The target is the bacterial RNA polymerase factor sigma-32.

Target sequence: MSQALVTANLPVPSVVGSLDAYISAVHRIPVLSQDEEQSLSRRYNEDEDLASAKKLVMSHLRFVVHVARGYSGYGLQLADLIQEGNIGLMKAVKRFDPDQGVRLVSFAVHWIRAEMHEFILRNWRIVKVATTKAQRKLFFNLRKSKKRLAG

Starting binder sequence: MSPESRRLRERLLSVYRALMESPSDSPELDKEFDDVYDEITELGDEELIDLYYILLFRVDEKRERRQQ

All structures here are computed, and each outcome is a prediction about binding rather than a measurement.

Trial 1. With the starting binder as the template, what follows from changing Tyr37 to His and Asp38 to Ala in helix 2?

Prediction: A large loss, so the template stays. Tyr37 lies against target Arg103 and Val105, while Asp38 touches target Gln34 and forms a salt bridge with Arg103. The variant cannot be placed reliably, perhaps because shrinking the ring and removing the carboxylate both weaken the hold on Arg103.

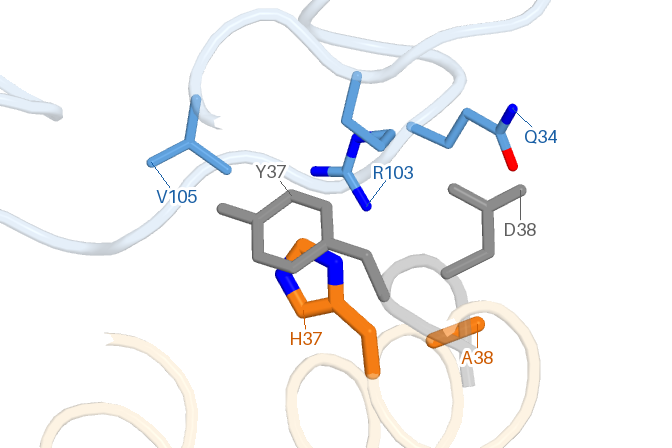
Tyr37 to His and Asp38 to Ala near target Gln34, Arg103 and Val105, with old side chains gray, new ones orange and target residues blue. Here and below, any dashes link polar atoms that lie close in one sampled model; the description keeps to bonds found in a majority of the models.

Trial 2. How does the binder fare with Ile49 to Val and Asp50 to Tyr in helix 3?

Prediction: It ranks far lower, and the template is kept. Ile49 meets target Val31, and Asp50 makes a salt bridge to target Arg62 and a hydrogen bond to His66. No dependable binding position emerges for the variant. A bulky, neutral tyrosine probably cannot replace the compact acid.

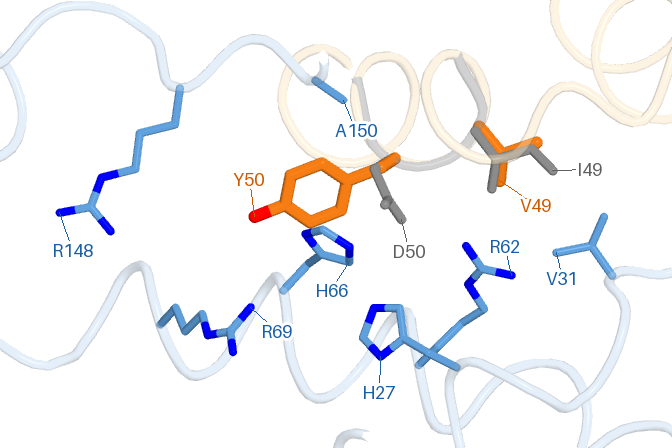
Asp50 to Tyr and Ile49 to Val, overlaid on the template's pose, near target Val31, Arg62 and His66.

Trial 3. What if Ile49 to Val is paired with Ile54 to Leu?

Prediction: Binding is expected to stay about the same, and neither change is adopted. Val49 still reaches target Val31, although binder Thr41 loses touch with it. Leu54, like the isoleucine, only grazes target His66. Since valine is tolerated here, Asp50 to Tyr is the likelier cause of the previous loss.

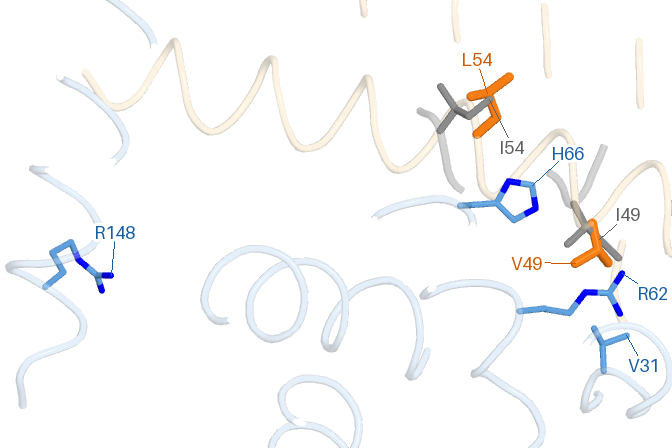
Ile49 to Val and Ile54 to Leu beside target Val31, Arg62 and His66.

Trial 4. What comes of Glu46 to Phe and Asp60 to Arg, toward opposite ends of helix 3?

Prediction: The binder is predicted to bind much worse, so both are dropped. Glu46 and Asp60 form salt bridges with target Arg62 and Arg113, respectively. Phe46 instead rests against target Pro30 and Arg62, while Arg60 keeps contact with Val109 and hydrogen-bonds to the Ser106 backbone. These contacts apparently cannot make up for the lost bridges and the extra positive charge near target arginines.

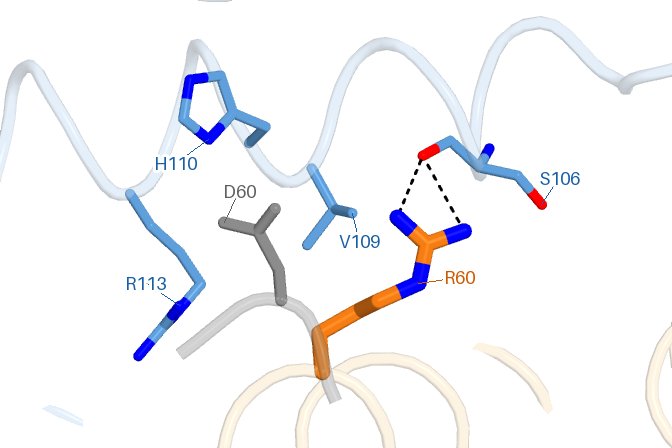
Asp60 to Arg among target Ser106, Val109, His110 and Arg113.

Trial 5. How do Asp30 to Asn in helix 2 and Glu46 to Ser affect the design?

Prediction: A gain, and this variant becomes the template. Position 30 has no lasting target contact with either side chain. Ser46 replaces the glutamate's salt bridge to target Arg62 with a hydrogen bond, so a small, neutral polar group appears sufficient there. The contacts do not explain why it ranks higher, and either change could contribute.

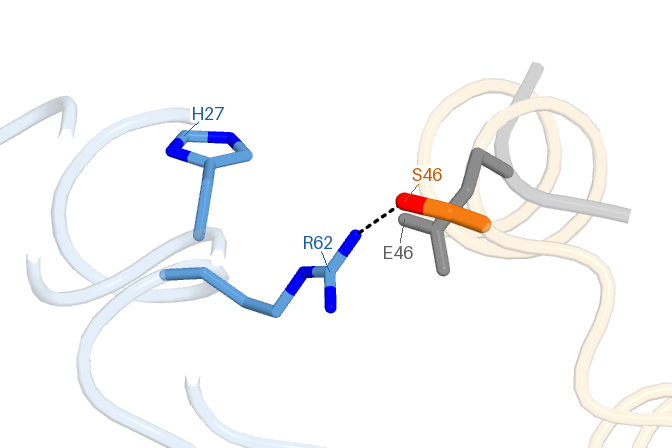
Glu46 to Ser next to target His27 and Arg62.

Trial 6. What is expected from Thr41 to Gln in helix 2 and Arg65 to Gln near the binder's C-terminus?

Prediction: Sharply reduced affinity, leaving the template in place. Thr41 sits against target Val31 and hydrogen-bonds to Arg103, whereas binder Arg65 has no stable partner on the target. The variant's placement is uncertain. Threonine offers a methyl and a hydroxyl close to the backbone, an arrangement the longer glutamine may be unable to mimic.

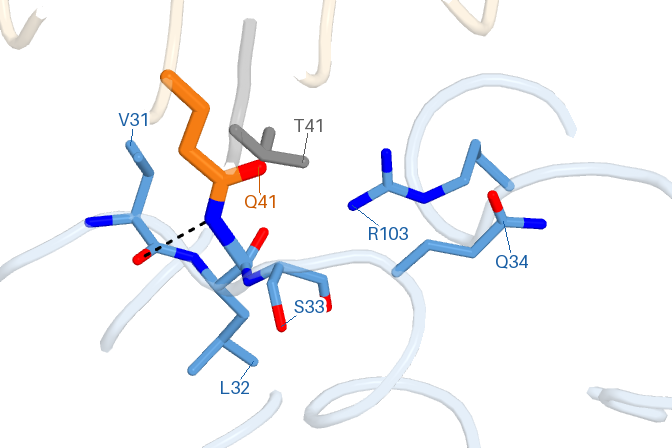
Thr41 to Gln near target Val31, Gln34 and Arg103.

Trial 7. Where does the design rank with Asp50 to His and Asp60 to Gln?

Prediction: Far lower, and neither change is kept. In the template, Asp50 engages target Arg62 and His66, while Asp60 touches Val109, hydrogen-bonds to His110 and pairs with Arg113. The variant finds no convincing pose. Removing both acids from this basic surface plausibly costs too much, though their shares cannot be separated.

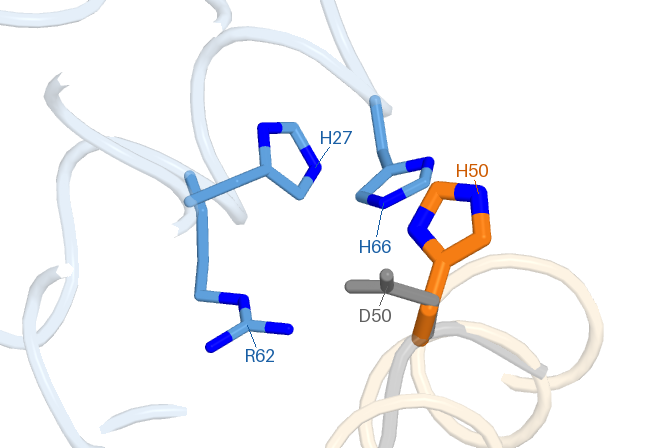
Asp50 to His, overlaid on the template's pose, near target His27, Arg62 and His66.

Trial 8. What do Asp60 to Pro and Glu61 to Asp do in helix 3?

Prediction: They bring a large loss and are discarded. Pro60 retains none of the aspartate's contacts with target Val109, His110 and Arg113. Position 61 shifts from brushing Arg113 to lying against His110. Binder Glu64 loses its salt bridge to Arg113, while the backbone of binder Phe57 gains a hydrogen bond to that arginine. Proline lacks the amide hydrogen a helix needs, so it may distort this stretch.

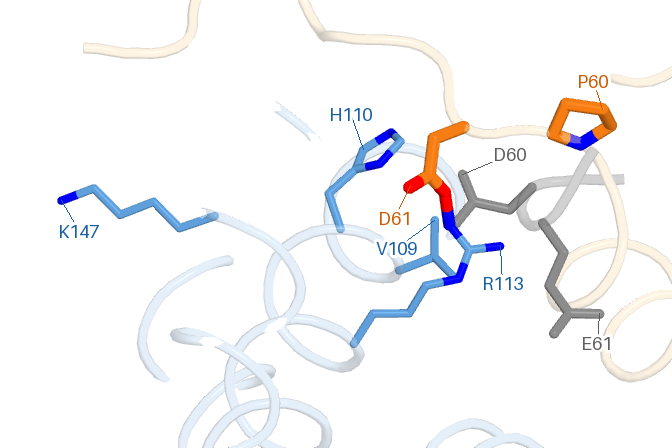
Asp60 to Pro and Glu61 to Asp beside target Val109, His110 and Arg113.

Trial 9. How does helix 2 respond to Asp34 to Ile with Tyr37 to His?

Prediction: The variant is predicted to bind far worse, and the template stands. Position 34 remains marginal, skimming target Gly101 instead of Ser106. His37 keeps the tyrosine's contact with target Arg103 but loses Val105. Binder Ser46 and Phe57 also lose contact with target Arg62 and Gly70, respectively. The smaller ring may seat the binder less well, although His37 is never tested alone.

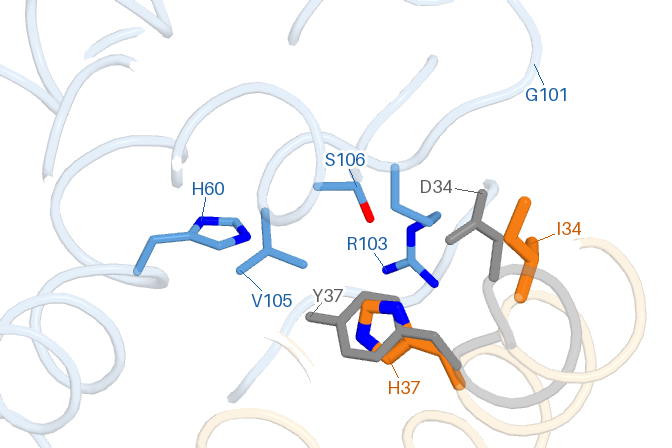
Tyr37 to His and Asp34 to Ile near target Gly101, Arg103, Val105 and Ser106.

Trial 10. What is the effect of Glu42 to Asn in helix 2 and Glu61 to Arg?

Prediction: No appreciable difference, so the template carries on. Glu42 only skims target Ser33, and Asn42 is similarly peripheral to Ser33 and Gln34. Position 61 makes glancing contact with target Arg113 before and after. Such loose contacts probably explain why even a charge reversal is tolerated.

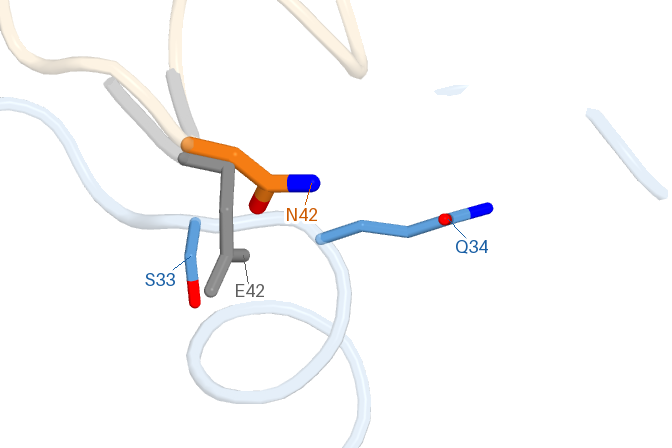
Glu42 to Asn beside target Ser33 and Gln34.

Trial 11. What happens with Asp34 to Tyr and Asp50 to Tyr together?

Prediction: Affinity is expected to fall steeply, and both are set aside. The binder adopts a different pose. Tyr50 leaves the aspartate's partners, target Arg62 and His66, to contact and hydrogen-bond with Arg103. Tyr34, at a position formerly just brushing target Ser106, hydrogen-bonds to His66 and lies along Arg69 and Gly70. The move suggests that Asp50 helps set the binder's orientation.

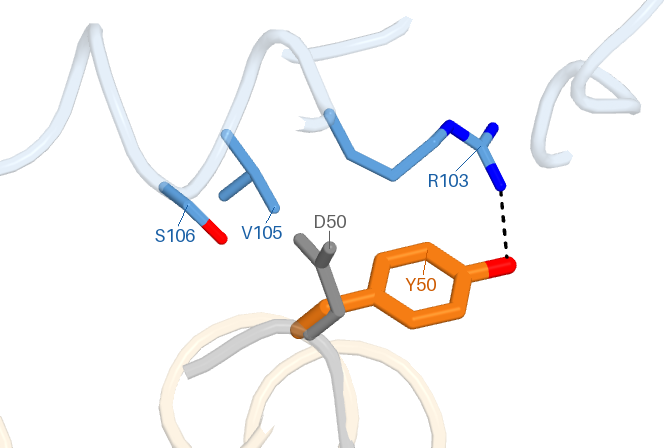
Asp50 to Tyr, with the old binder overlaid on the new pose, near target Arg103, Val105 and Ser106.

Trial 12. How do Glu64 to Lys and Arg65 to Lys compare with the template?

Prediction: They rank lower and are not retained. Glu64 forms a salt bridge with target Arg113, whereas Lys64 puts a positive charge beside it. Position 65 makes no persistent contact either way. Repulsion is the likely cause, and a new hydrogen bond from the binder's Ser46 backbone to target Arg62 does not offset the loss.

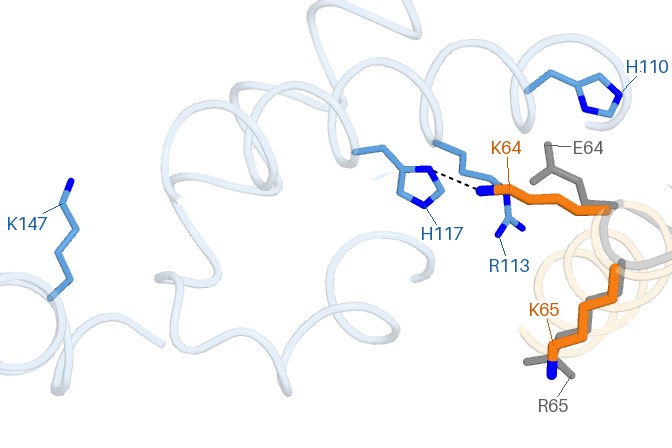
Glu64 to Lys and Arg65 to Lys near target His110, Arg113 and His117.

Trial 13. What results from Asp38 to Trp and Tyr53 to Met?

Prediction: A large loss, with the template unchanged. Tyr53, in the middle of helix 3, nestles among target Arg62, Phe63, His66 and Val105, and Asp38 pairs with Arg103. The variant has no trustworthy placement. Flexible methionine may fill the ring's space poorly, and tryptophan may crowd the polar site by target Gln34.

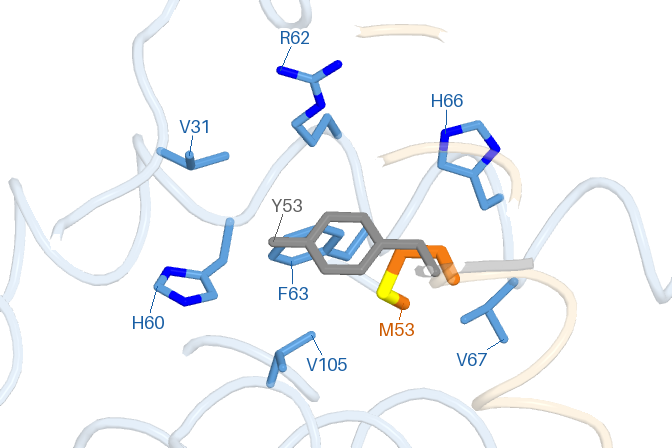
Tyr53 to Met among target Arg62, Phe63, His66 and Val105.

Trial 14. What about Asp34 to Asn together with Asp38 to Asn?

Prediction: The pair is expected to enhance affinity and enters the template. Asn34 goes from the aspartate's faint contact with target Ser106 to a hydrogen bond with the Arg103 backbone. Asn38 trades the Arg103 salt bridge for hydrogen bonds to target Gln34 and Arg103. Binder Glu64 also settles against target Arg113. Asparagine keeps aspartate's size but can donate as well as accept hydrogen bonds, which may suit both sites.

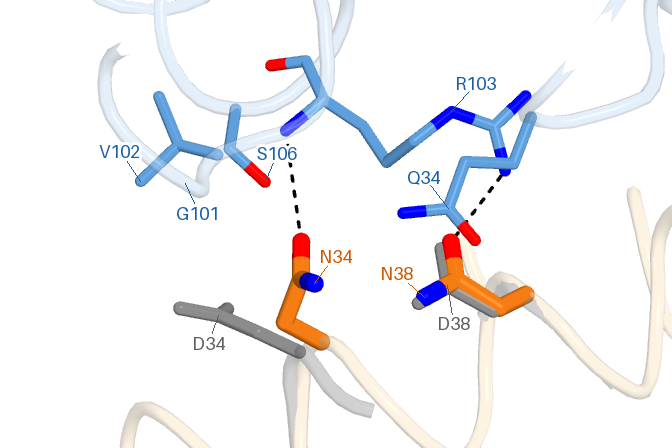
Asp38 to Asn and Asp34 to Asn near target Gln34, Arg103 and Ser106.

Trial 15. How does the design do with Ile49 to Trp and Arg65 to Leu?

Prediction: It ranks much lower, so the template is retained. Trp49 extends the isoleucine's contact with target Val31 to Pro30 and Arg62, but binder Asn34 and Ser46 lose their hydrogen bonds to the target. Position 65 stays at the fringe, near target Asn141 and Lys144 instead of Lys146. The large ring may nudge the binder out of alignment.

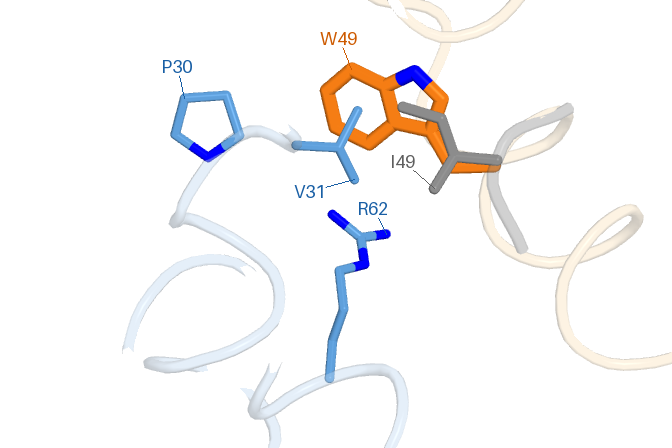
Ile49 to Trp beside target Pro30, Val31 and Arg62.

Trial 16. What follows from Glu42 to Lys and Leu56 to Arg?

Prediction: Binding is predicted to be far worse, and neither is carried forward. Lys42 loses the glutamate's slight contact with target Ser33 and Gln34. Leu56 fits against target Phe63, Val105 and Ser106; Arg56 hydrogen-bonds to Ser106 but gives up Val105. The binder's Asp60 also loses its salt bridge, and its Asn34 and Thr41 lose contacts. A charged group probably suits this largely nonpolar patch poorly.

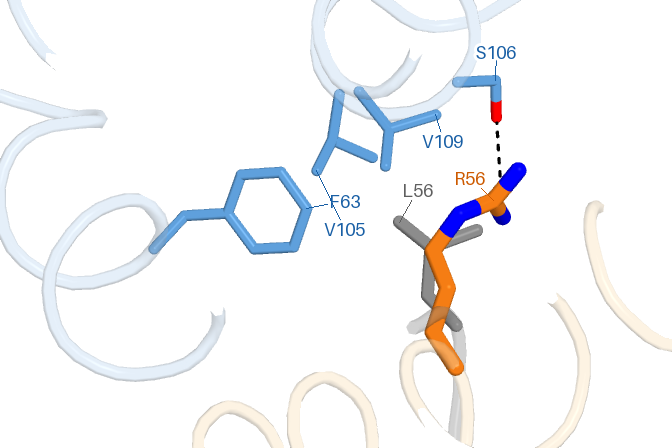
Leu56 to Arg among target Phe63, Val105, Ser106 and Val109.

Trial 17. What is the outcome of Ile49 to Met and Glu64 to His?

Prediction: A loss, so the template holds. Met49 preserves the contact with target Val31. His64 still lies against target Arg113, but a hydrogen bond replaces the salt bridge. Binder Asn34 loses its bond to the target's Arg103 backbone, and Thr41 slips from Val31. Alongside the Lys64 result, this suggests a preference for an acid at position 64.

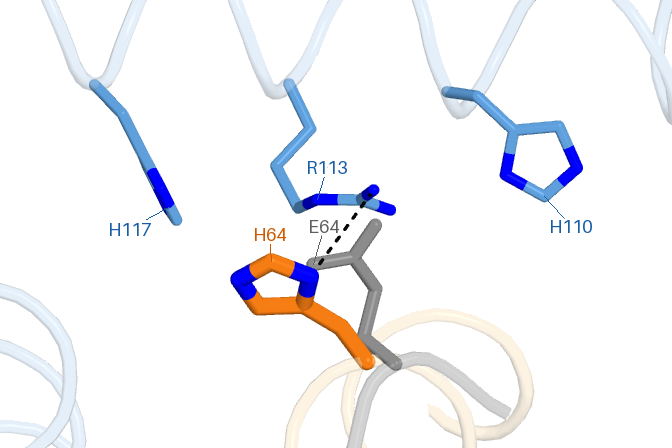
Glu64 to His near target His110, Arg113 and His117.

Trial 18. How does the binder fare with Asp60 to Thr and Glu64 to Asp?

Prediction: It is predicted to bind better and becomes the template. Thr60 stays against target Val109 and Arg113 without the aspartate's salt bridge, while Asp64 keeps the bridge that Glu64 made to Arg113. Binder Glu61 now pairs with Arg113 too and hydrogen-bonds to target Tyr71, though Asn34 loses its bond to the Arg103 backbone. Position 60 thus seems able to do without a charge when neighboring acids serve Arg113.

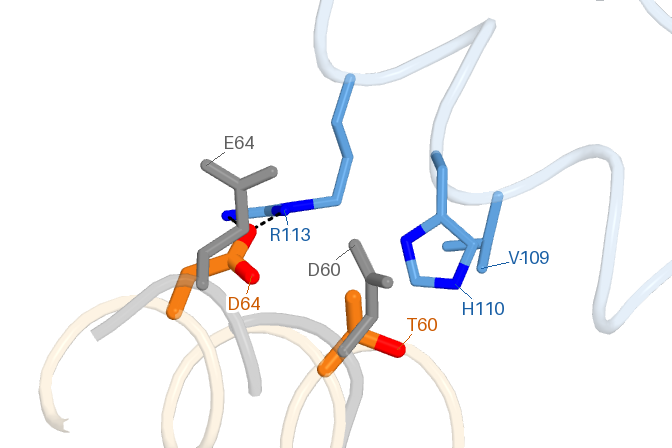
Asp60 to Thr and Glu64 to Asp beside target Val109, His110 and Arg113.

The best design overall comes from trial 18. It ranks far above the start, with a confidently modelled interface, and carries Asp30 to Asn, Asp34 to Asn, Asp38 to Asn, Glu46 to Ser, Asp60 to Thr and Glu64 to Asp.

Final binder sequence: MSPESRRLRERLLSVYRALMESPSDSPELNKEFNDVYNEITELGDSELIDLYYILLFRVTEKRDRRQQ

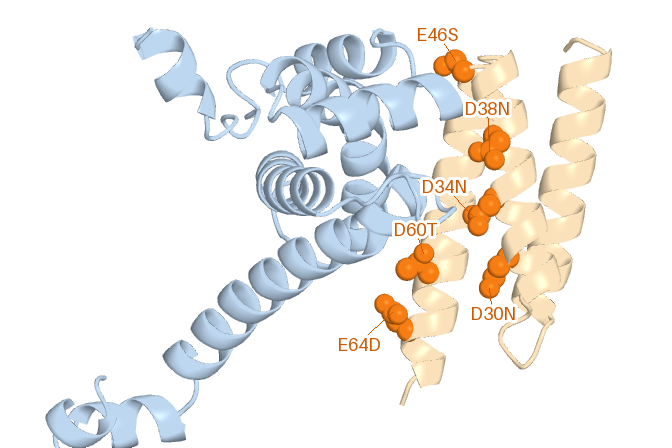
The whole final complex, with the target pale blue, the binder pale orange and side chains that differ from the start as orange spheres.

The changes come in pairs, so individual preferences are inferred. The predictions favor an aromatic and aliphatic core on the binder: Tyr37 against target Arg103 and Val105, a modest branched side chain at 49 against Val31, and Tyr53 and Leu56 against Phe63 and Val105. Phe57, never varied, covers target Val67, Gly70 and Tyr71.

Around that core, they favor Asp50 facing target Arg62 and His66, and acids at 61 and 64 facing Arg113, although 61 tolerates arginine in an earlier template. Compact, neutral polar side chains suit the remaining sites: Asn38 and Thr41 by target Arg103, Ser46 by Arg62, and Thr60 by Val109. The predictions argue against replacing Asp50, Tyr37 or Tyr53, lengthening Thr41, adding bulky rings at 38, 46 or 49, placing proline at 60, and introducing positive charge at 56, 60 or 64.